# Mutating a minibinder against a RiboL-PSP-HEPN protein

The target is a RiboL-PSP-HEPN domain-containing protein from Alphaproteobacteria.

Target sequence: MDDIDDPFIRYRYLGFIAVAAVTAYELAIKDVMQRFADEKHKALGELTRAKFSRLNGRISLNDLKRGQIVCFGRKYLVKFDKKLLEAETIARTAREPSIASSYGNLVSWRHKFVHEGEPPTNATYPELRSAYTQGKEVIRCMDMALRR

Starting binder: RVRFLSPDQVADVKAVIARLFRRHVRDDNDGDDDGADGEAVDRKLDKFLRRILRFLFEDDEDDARRQ

This is the structural model for those sequences.
Amino acid sequence: MDDIDDPFIRYRYLGFIAVAAVTAYELAIKDVMQRFADEKHKALGELTRAKFSRLNGRISLNDLKRGQIVCFGRKYLVKFDKKLLEAETIARTAREPSIASSYGNLVSWRHKFVHEGEPPTNATYPELRSAYTQGKEVIRCMDMALRR
Amino acid sequence: RVRFLSPDQVADVKAVIARLFRRHVRDDNDGDDDGADGEAVDRKLDKFLRRILRFLFEDDEDDARRQ
Repeated sequence: MDDIDDPFIRYRYLGFIAVAAVTAYELAIKDVMQRFADEKHKALGELTRAKFSRLNGRISLNDLKRGQIVCFGRKYLVKFDKKLLEAETIARTAREPSIASSYGNLVSWRHKFVHEGEPPTNATYPELRSAYTQGKEVIRCMDMALRR
Repeated sequence: RVRFLSPDQVADVKAVIARLFRRHVRDDNDGDDDGADGEAVDRKLDKFLRRILRFLFEDDEDDARRQ
């Protein structure tokens, strides 16, 4: 018997997908920061682990830029903005969804489900998958920016 | 091109989902009701977790994006 046939699970399925996706993003974001910090200096690695141990879904683009990336230096924020703009241009030329909008939708869907108990409204599985796939590019841009 | 999650990170995702899932079960049973068997809930959750985690990695396989 498949758990998808359970009405409780079927109603909430897309909500839990959003939570899983954003949690995966949080873990990837922490990895990117930790790798960068450890490569710079052991003390920075320890500070990074302590400061960013729990993100709790606070990974909106604004959270990333002002709460995380800029903590390593303004030049990395400049690099991130440049990388994201380049990626958005490629996506637009390929007629793909906006990276920033996709990332924001996913984070918003998770936020509403976690805090309001409301699964994504008017969203479908393909829409969540598209948002997850496209939004990953934010993390790739962050990884590329946090390098020397 | 890089594997998105390590095995330890997969376990962390499972833990987050499990805590939220059990909270929703509890909320549907008015918070403190023992109406749901914990072992039956855990079995439903385990099967469900496998499907959610497959979603996270489905991008690496062409067959699934047409659903």

All structures and binding outcomes here are computed predictions, not measurements.

## Step 1: R54Q and F55I

Can I order R54Q with F55I without worrying about losing binding?

Prediction: No, binding likely drops. In the binder's second helix, F55 lies against target I17, Y125, L128, R129 and Y132, while isoleucine reaches only Y125. Position 54 makes no lasting contact either way, so the lost ring is the likelier cause. The starting binder remains the parent sequence, the best design so far.

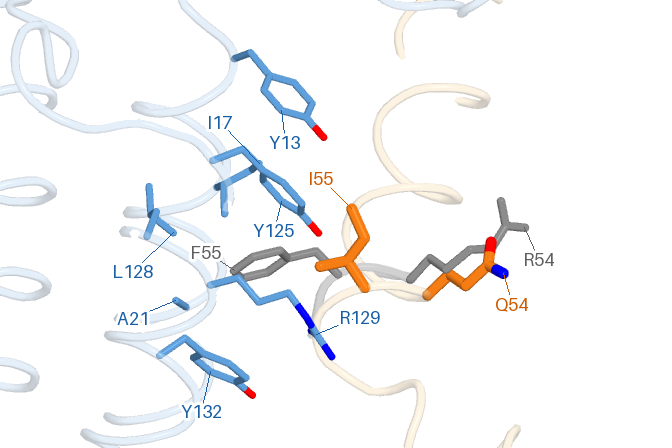
F55I and R54Q near target I17, Y125, R129 and Y132, with old side chains gray, new ones orange and target residues blue. Dashes in these pictures mark polar contacts in a single prediction; the description keeps to bonds found in a majority of the models.

## Step 2: V16L and K44I

Is binding stronger or weaker with V16L and K44I?

Prediction: Much weaker, with no reliable placement on the target. In the parent sequence, first-helix V16 touches target T23, and second-helix K44 forms a salt bridge with target D6. Added bulk or lost charge could be responsible. Both mutations are dropped.

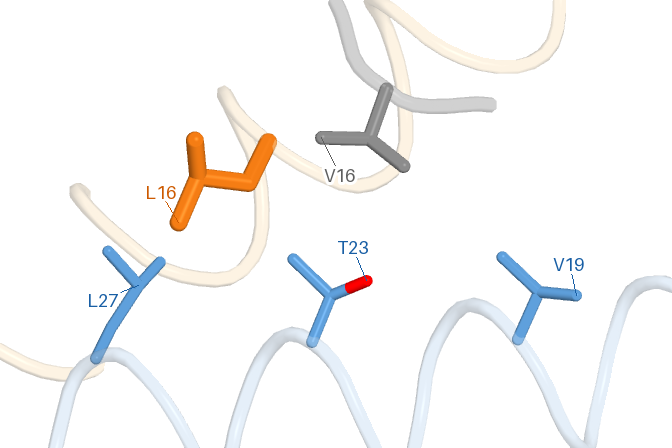
V16L overlaid on the earlier pose, near target V19, T23 and L27.

## Step 3: F4L

Does F4L compromise recognition of the target?

Prediction: Yes, severely. From the binder's opening loop, F4 nestles against target Y25, A28, Y132 and K136. Leucine holds none of these contacts, suggesting that this site needs a broad ring as well as hydrophobicity. F4 stays.

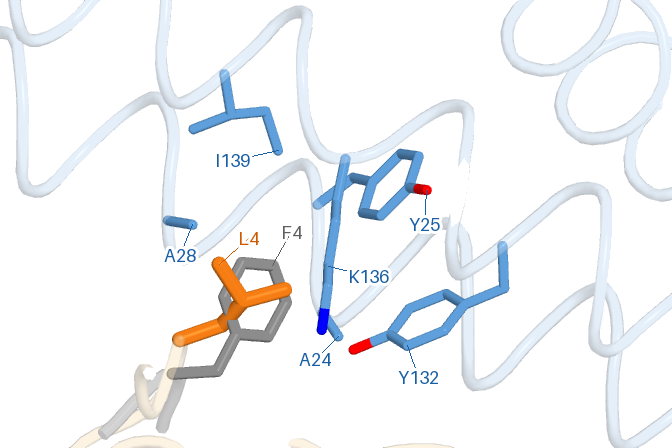
F4L near target Y25, A28, Y132 and K136.

## Step 4: F21D

Can I order F21D and expect to keep binding?

Prediction: No, binding likely drops sharply, and the model cannot place the binder with confidence. F21, in the first helix, meets target F8 and F16. Aspartate removes that aromatic packing and would probably bury an unpaired charge. F21 stays.

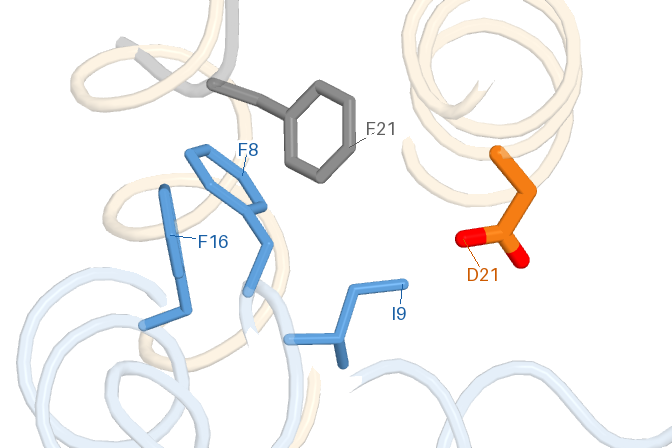
F21D overlaid on the earlier pose, near target F8, I9 and F16.

## Step 5: H24Q

Which word fits the H24Q variant's binding: stronger or weaker?

Prediction: Stronger. First-helix H24 touches target F8, R12, F16 and F113 and hydrogen-bonds to R12. Glutamine keeps that bond and the packing on F8 and F16 but adds nothing, so the contacts do not explain the gain. H24Q joins the parent sequence.

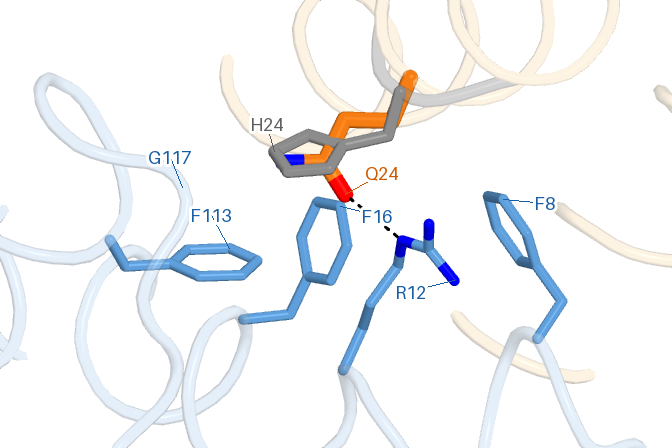
H24Q near target F8, R12, F16 and F113.

## Step 6: D59E

Does D59E compromise recognition of the target?

Prediction: No, recognition is about the same. Late in the second helix, D59 hydrogen-bonds to target T133 and pairs with target K136. The longer glutamate keeps no lasting contact, which suggests these polar links are dispensable. With nothing gained, D59 stays.

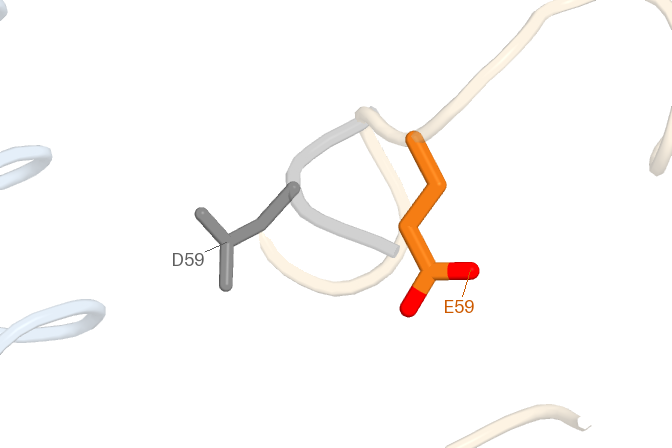
D59E with the old binder overlaid on the new pose, and no target residue close enough to draw.

## Step 7: F21H and F48L

Can I order F21H with F48L without risking binding?

Prediction: No, binding likely falls steeply, leaving no trustworthy pose. Binder F21 and second-helix F48 both touch target F16, and F48 also covers target I9 and Y13. A more polar ring at 21 or a smaller side chain at 48 could undermine this hydrophobic cluster. Neither is adopted.

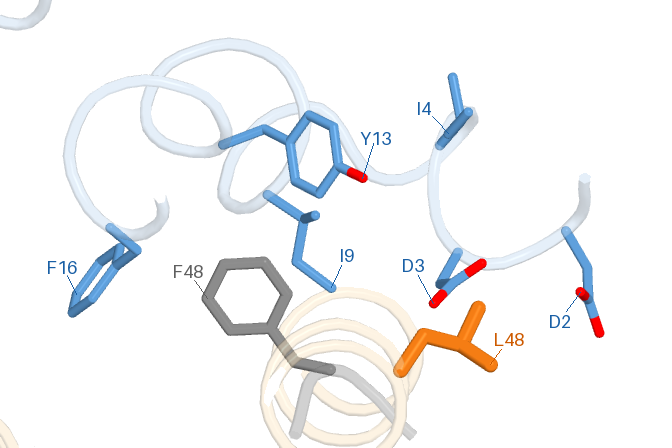
F48L overlaid on the earlier pose, near target I9, Y13 and F16.

## Step 8: I17V and F48L

Is binding stronger or weaker with I17V and F48L?

Prediction: Stronger. First-helix I17 touches target F16, V19 and A20, whereas valine touches only A20. Binder L48 keeps target Y13 and F16 but releases I9. The pose shifts, so the smaller pair may let the helices settle better, though neither earns the credit alone. Both join the parent sequence, and F21H becomes the main suspect in step 7.

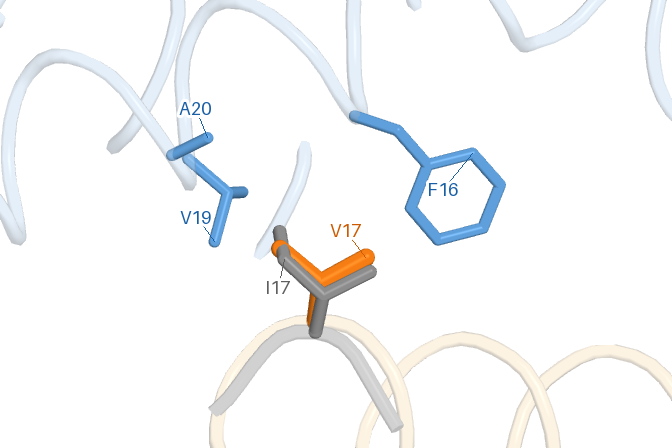
I17V near target F16, V19 and A20.

## Step 9: I52W

Does I52W compromise recognition of the target?

Prediction: Yes, badly, and no dependable pose emerges. I52, in the second helix, rests against target F16. Tryptophan is also hydrophobic but is probably too bulky for this space. I52 stays.

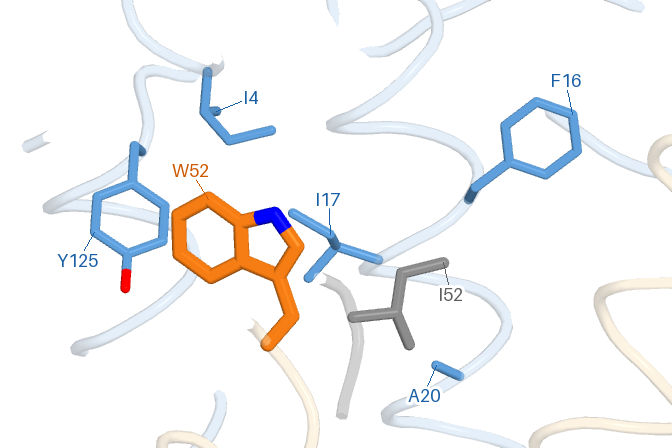
I52W near target F16, I17 and A20.

## Step 10: V13N

Can I order V13N without worrying about losing binding?

Prediction: No, a large drop is likely, and the binder's position becomes uncertain. First-helix V13 covers target A20, T23 and A24. This mostly nonpolar patch probably offers too few hydrogen-bond partners for asparagine's amide. The mutation is dropped.

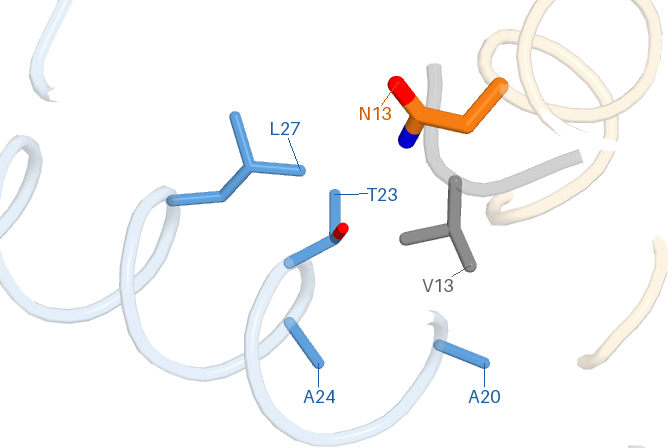
V13N overlaid on the earlier pose, near target A20, T23 and A24.

## Step 11: Q24I and D28N

Is the variant with Q24I and D28N a stronger or weaker binder?

Prediction: Neither; about equal. In the parent sequence, binder Q24 now packs only against target F113. Isoleucine adds target F8, R12 and F16 as the pose shifts, while binder position 28 touches F8 before and after losing its charge. The extra packing brings no net benefit, so neither mutation is kept.

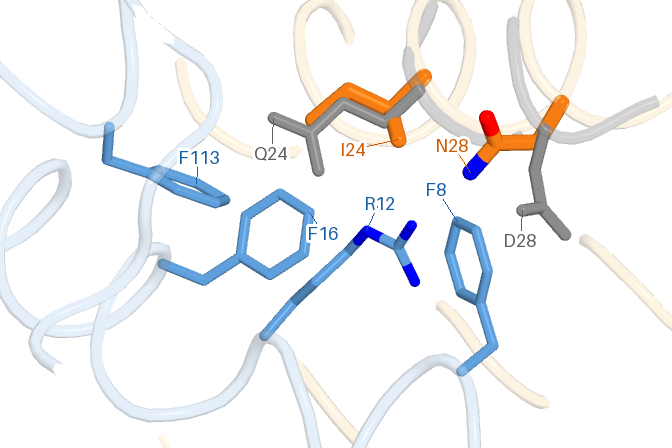
Q24I and D28N near target F8, R12, F16 and F113.

## Step 12: V13I and R51S

Do V13I and R51S compromise recognition of the target?

Prediction: No, recognition improves. Binder I13 covers target A20, T23 and A24 as valine did, perhaps more fully. In the second helix, R51 touches target I4 and Y13; serine gives up I4 but gains a hydrogen bond to Y13. The pose shifts, and either mutation could drive the gain. Both join the parent sequence.

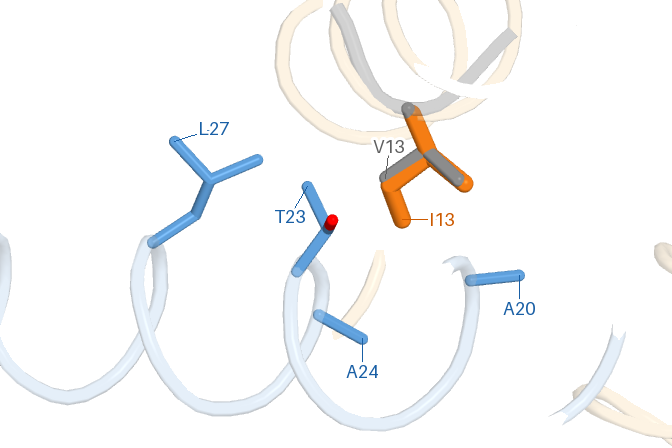
V13I near target A20, T23, A24 and L27.

## Step 13: L56F

Can I order L56F and expect to keep binding?

Prediction: No, binding likely drops. Second-helix L56 fits against target A20, A21 and Y132. With phenylalanine, the binder docks differently and the ring meets target F16 instead, suggesting that the original niche is too tight. L56 stays.

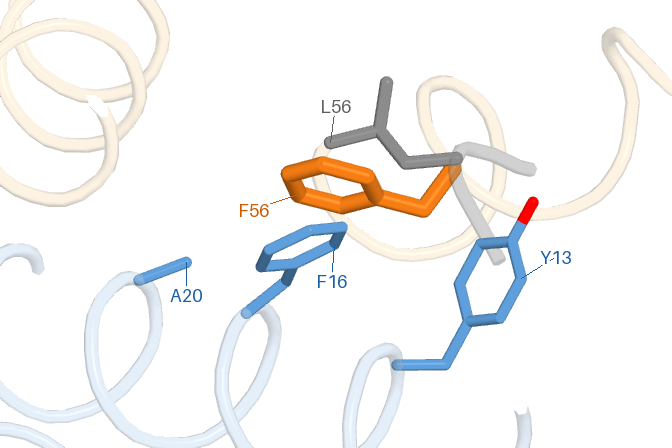
L56F near target Y13, F16 and A20, with the old binder overlaid on the new pose.

## Step 14: A40R and K44L

Is binding stronger or weaker with A40R and K44L?

Prediction: Far weaker, with no convincing pose. Second-helix A40 has no lasting target contact, but binder K44 pairs with target D6. As in step 2, a hydrophobic replacement cannot make that salt bridge, a plausible shared cause. Neither mutation is kept.

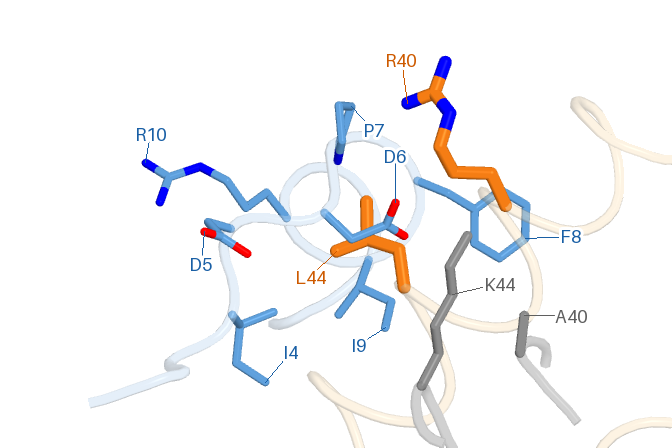
K44L and A40R overlaid on the earlier pose, near target I4, D5 and D6.

## Step 15: V16A and A40R

Do V16A and A40R compromise recognition of the target?

Prediction: No, recognition is essentially unaffected. Binder A16 only grazes target T23, where valine packs, and binder R40 finds no lasting partner. Tolerance of A40R here points to K44L as the problem in step 14. The parent sequence is unchanged.

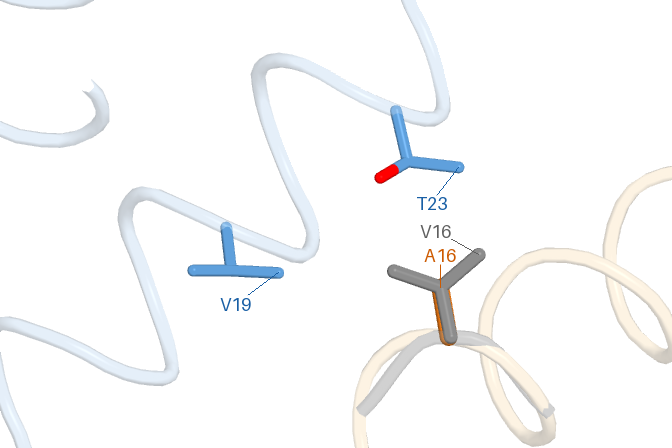
V16A near target V19 and T23.

## Step 16: F55E and L56K

Can I order F55E with L56K without risking binding?

Prediction: No, binding likely drops sharply, and the binder sits differently. E55 loses all of phenylalanine's contacts, including target Y125 and Y132. Binder K56 meets target Y13 and F16 in place of A20, A21 and Y132. Charges probably suit this hydrophobic surface poorly. Both mutations are dropped.

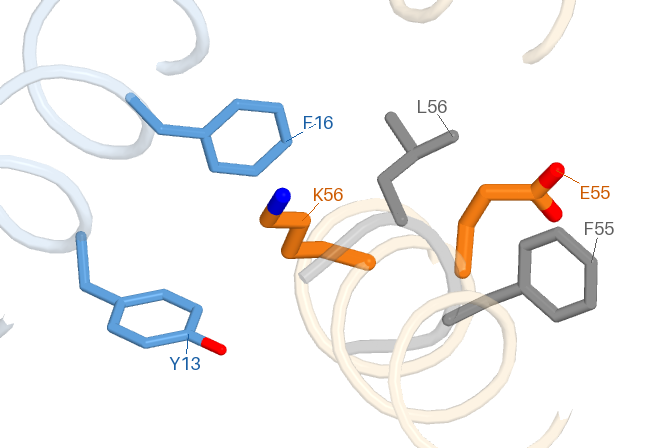
F55E and L56K near target Y13 and F16, with the old binder overlaid on the new pose.

## Step 17: F4Y and K47I

Is binding stronger or weaker with F4Y and K47I?

Prediction: Much weaker. In a different pose, binder Y4 leaves the site around target Y25 and Y132 for target F8, Y11, G117 and P119. Second-helix K47 merely brushes target I4, and isoleucine loses that contact. Tyrosine's hydroxyl may not fit the original site, although it is not tested alone. Neither mutation is kept.

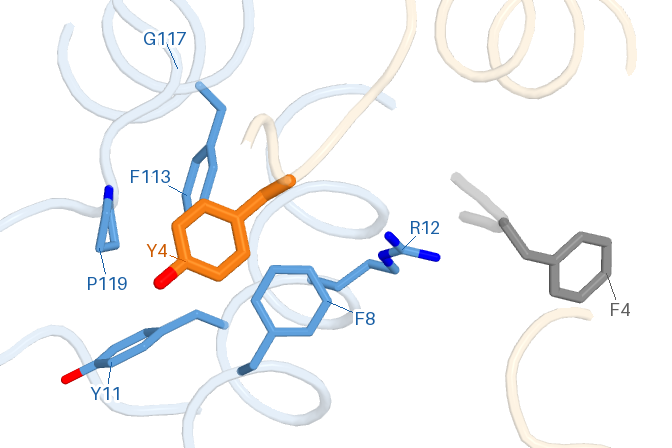
F4Y near target F8, Y11, G117 and P119, with the old binder overlaid on the new pose.

## What this target wants

The best design comes from step 12 and carries V13I, I17V, H24Q, F48L and R51S. It has a confidently modelled interface and is predicted to bind far better than the starting binder.

Final binder: RVRFLSPDQVADIKAVVARLFRRQVRDDNDGDDDGADGEAVDRKLDKLLRSILRFLFEDDEDDARRQ

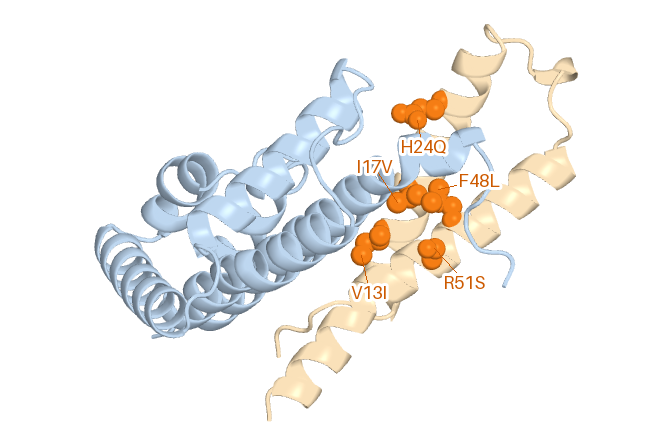
The final complex, with the target pale blue, the binder pale orange and mutated side chains as orange spheres.

The predictions favor phenylalanine at binder positions 4, 21 and 55: F4 against target Y25 and Y132, F21 against target F8 and F16, and F55 against target Y125 and Y132. Between these anchors, they favor moderately sized aliphatic side chains, with binder I13, V17 and L56 around target A20, and binder L48 and I52 on target F16.

Among polar residues, the predictions favor binder Q24 near target R12, S51 beside target Y13 and K44 opposite target D6, though the evidence for S51 and K44 comes from paired mutations. Binder positions 28, 40 and 59 appear more forgiving.

The predictions argue against replacing the phenylalanine anchors, putting large rings at binder positions 52 or 56, or placing polar or charged side chains at 13, 21, 55 or 56.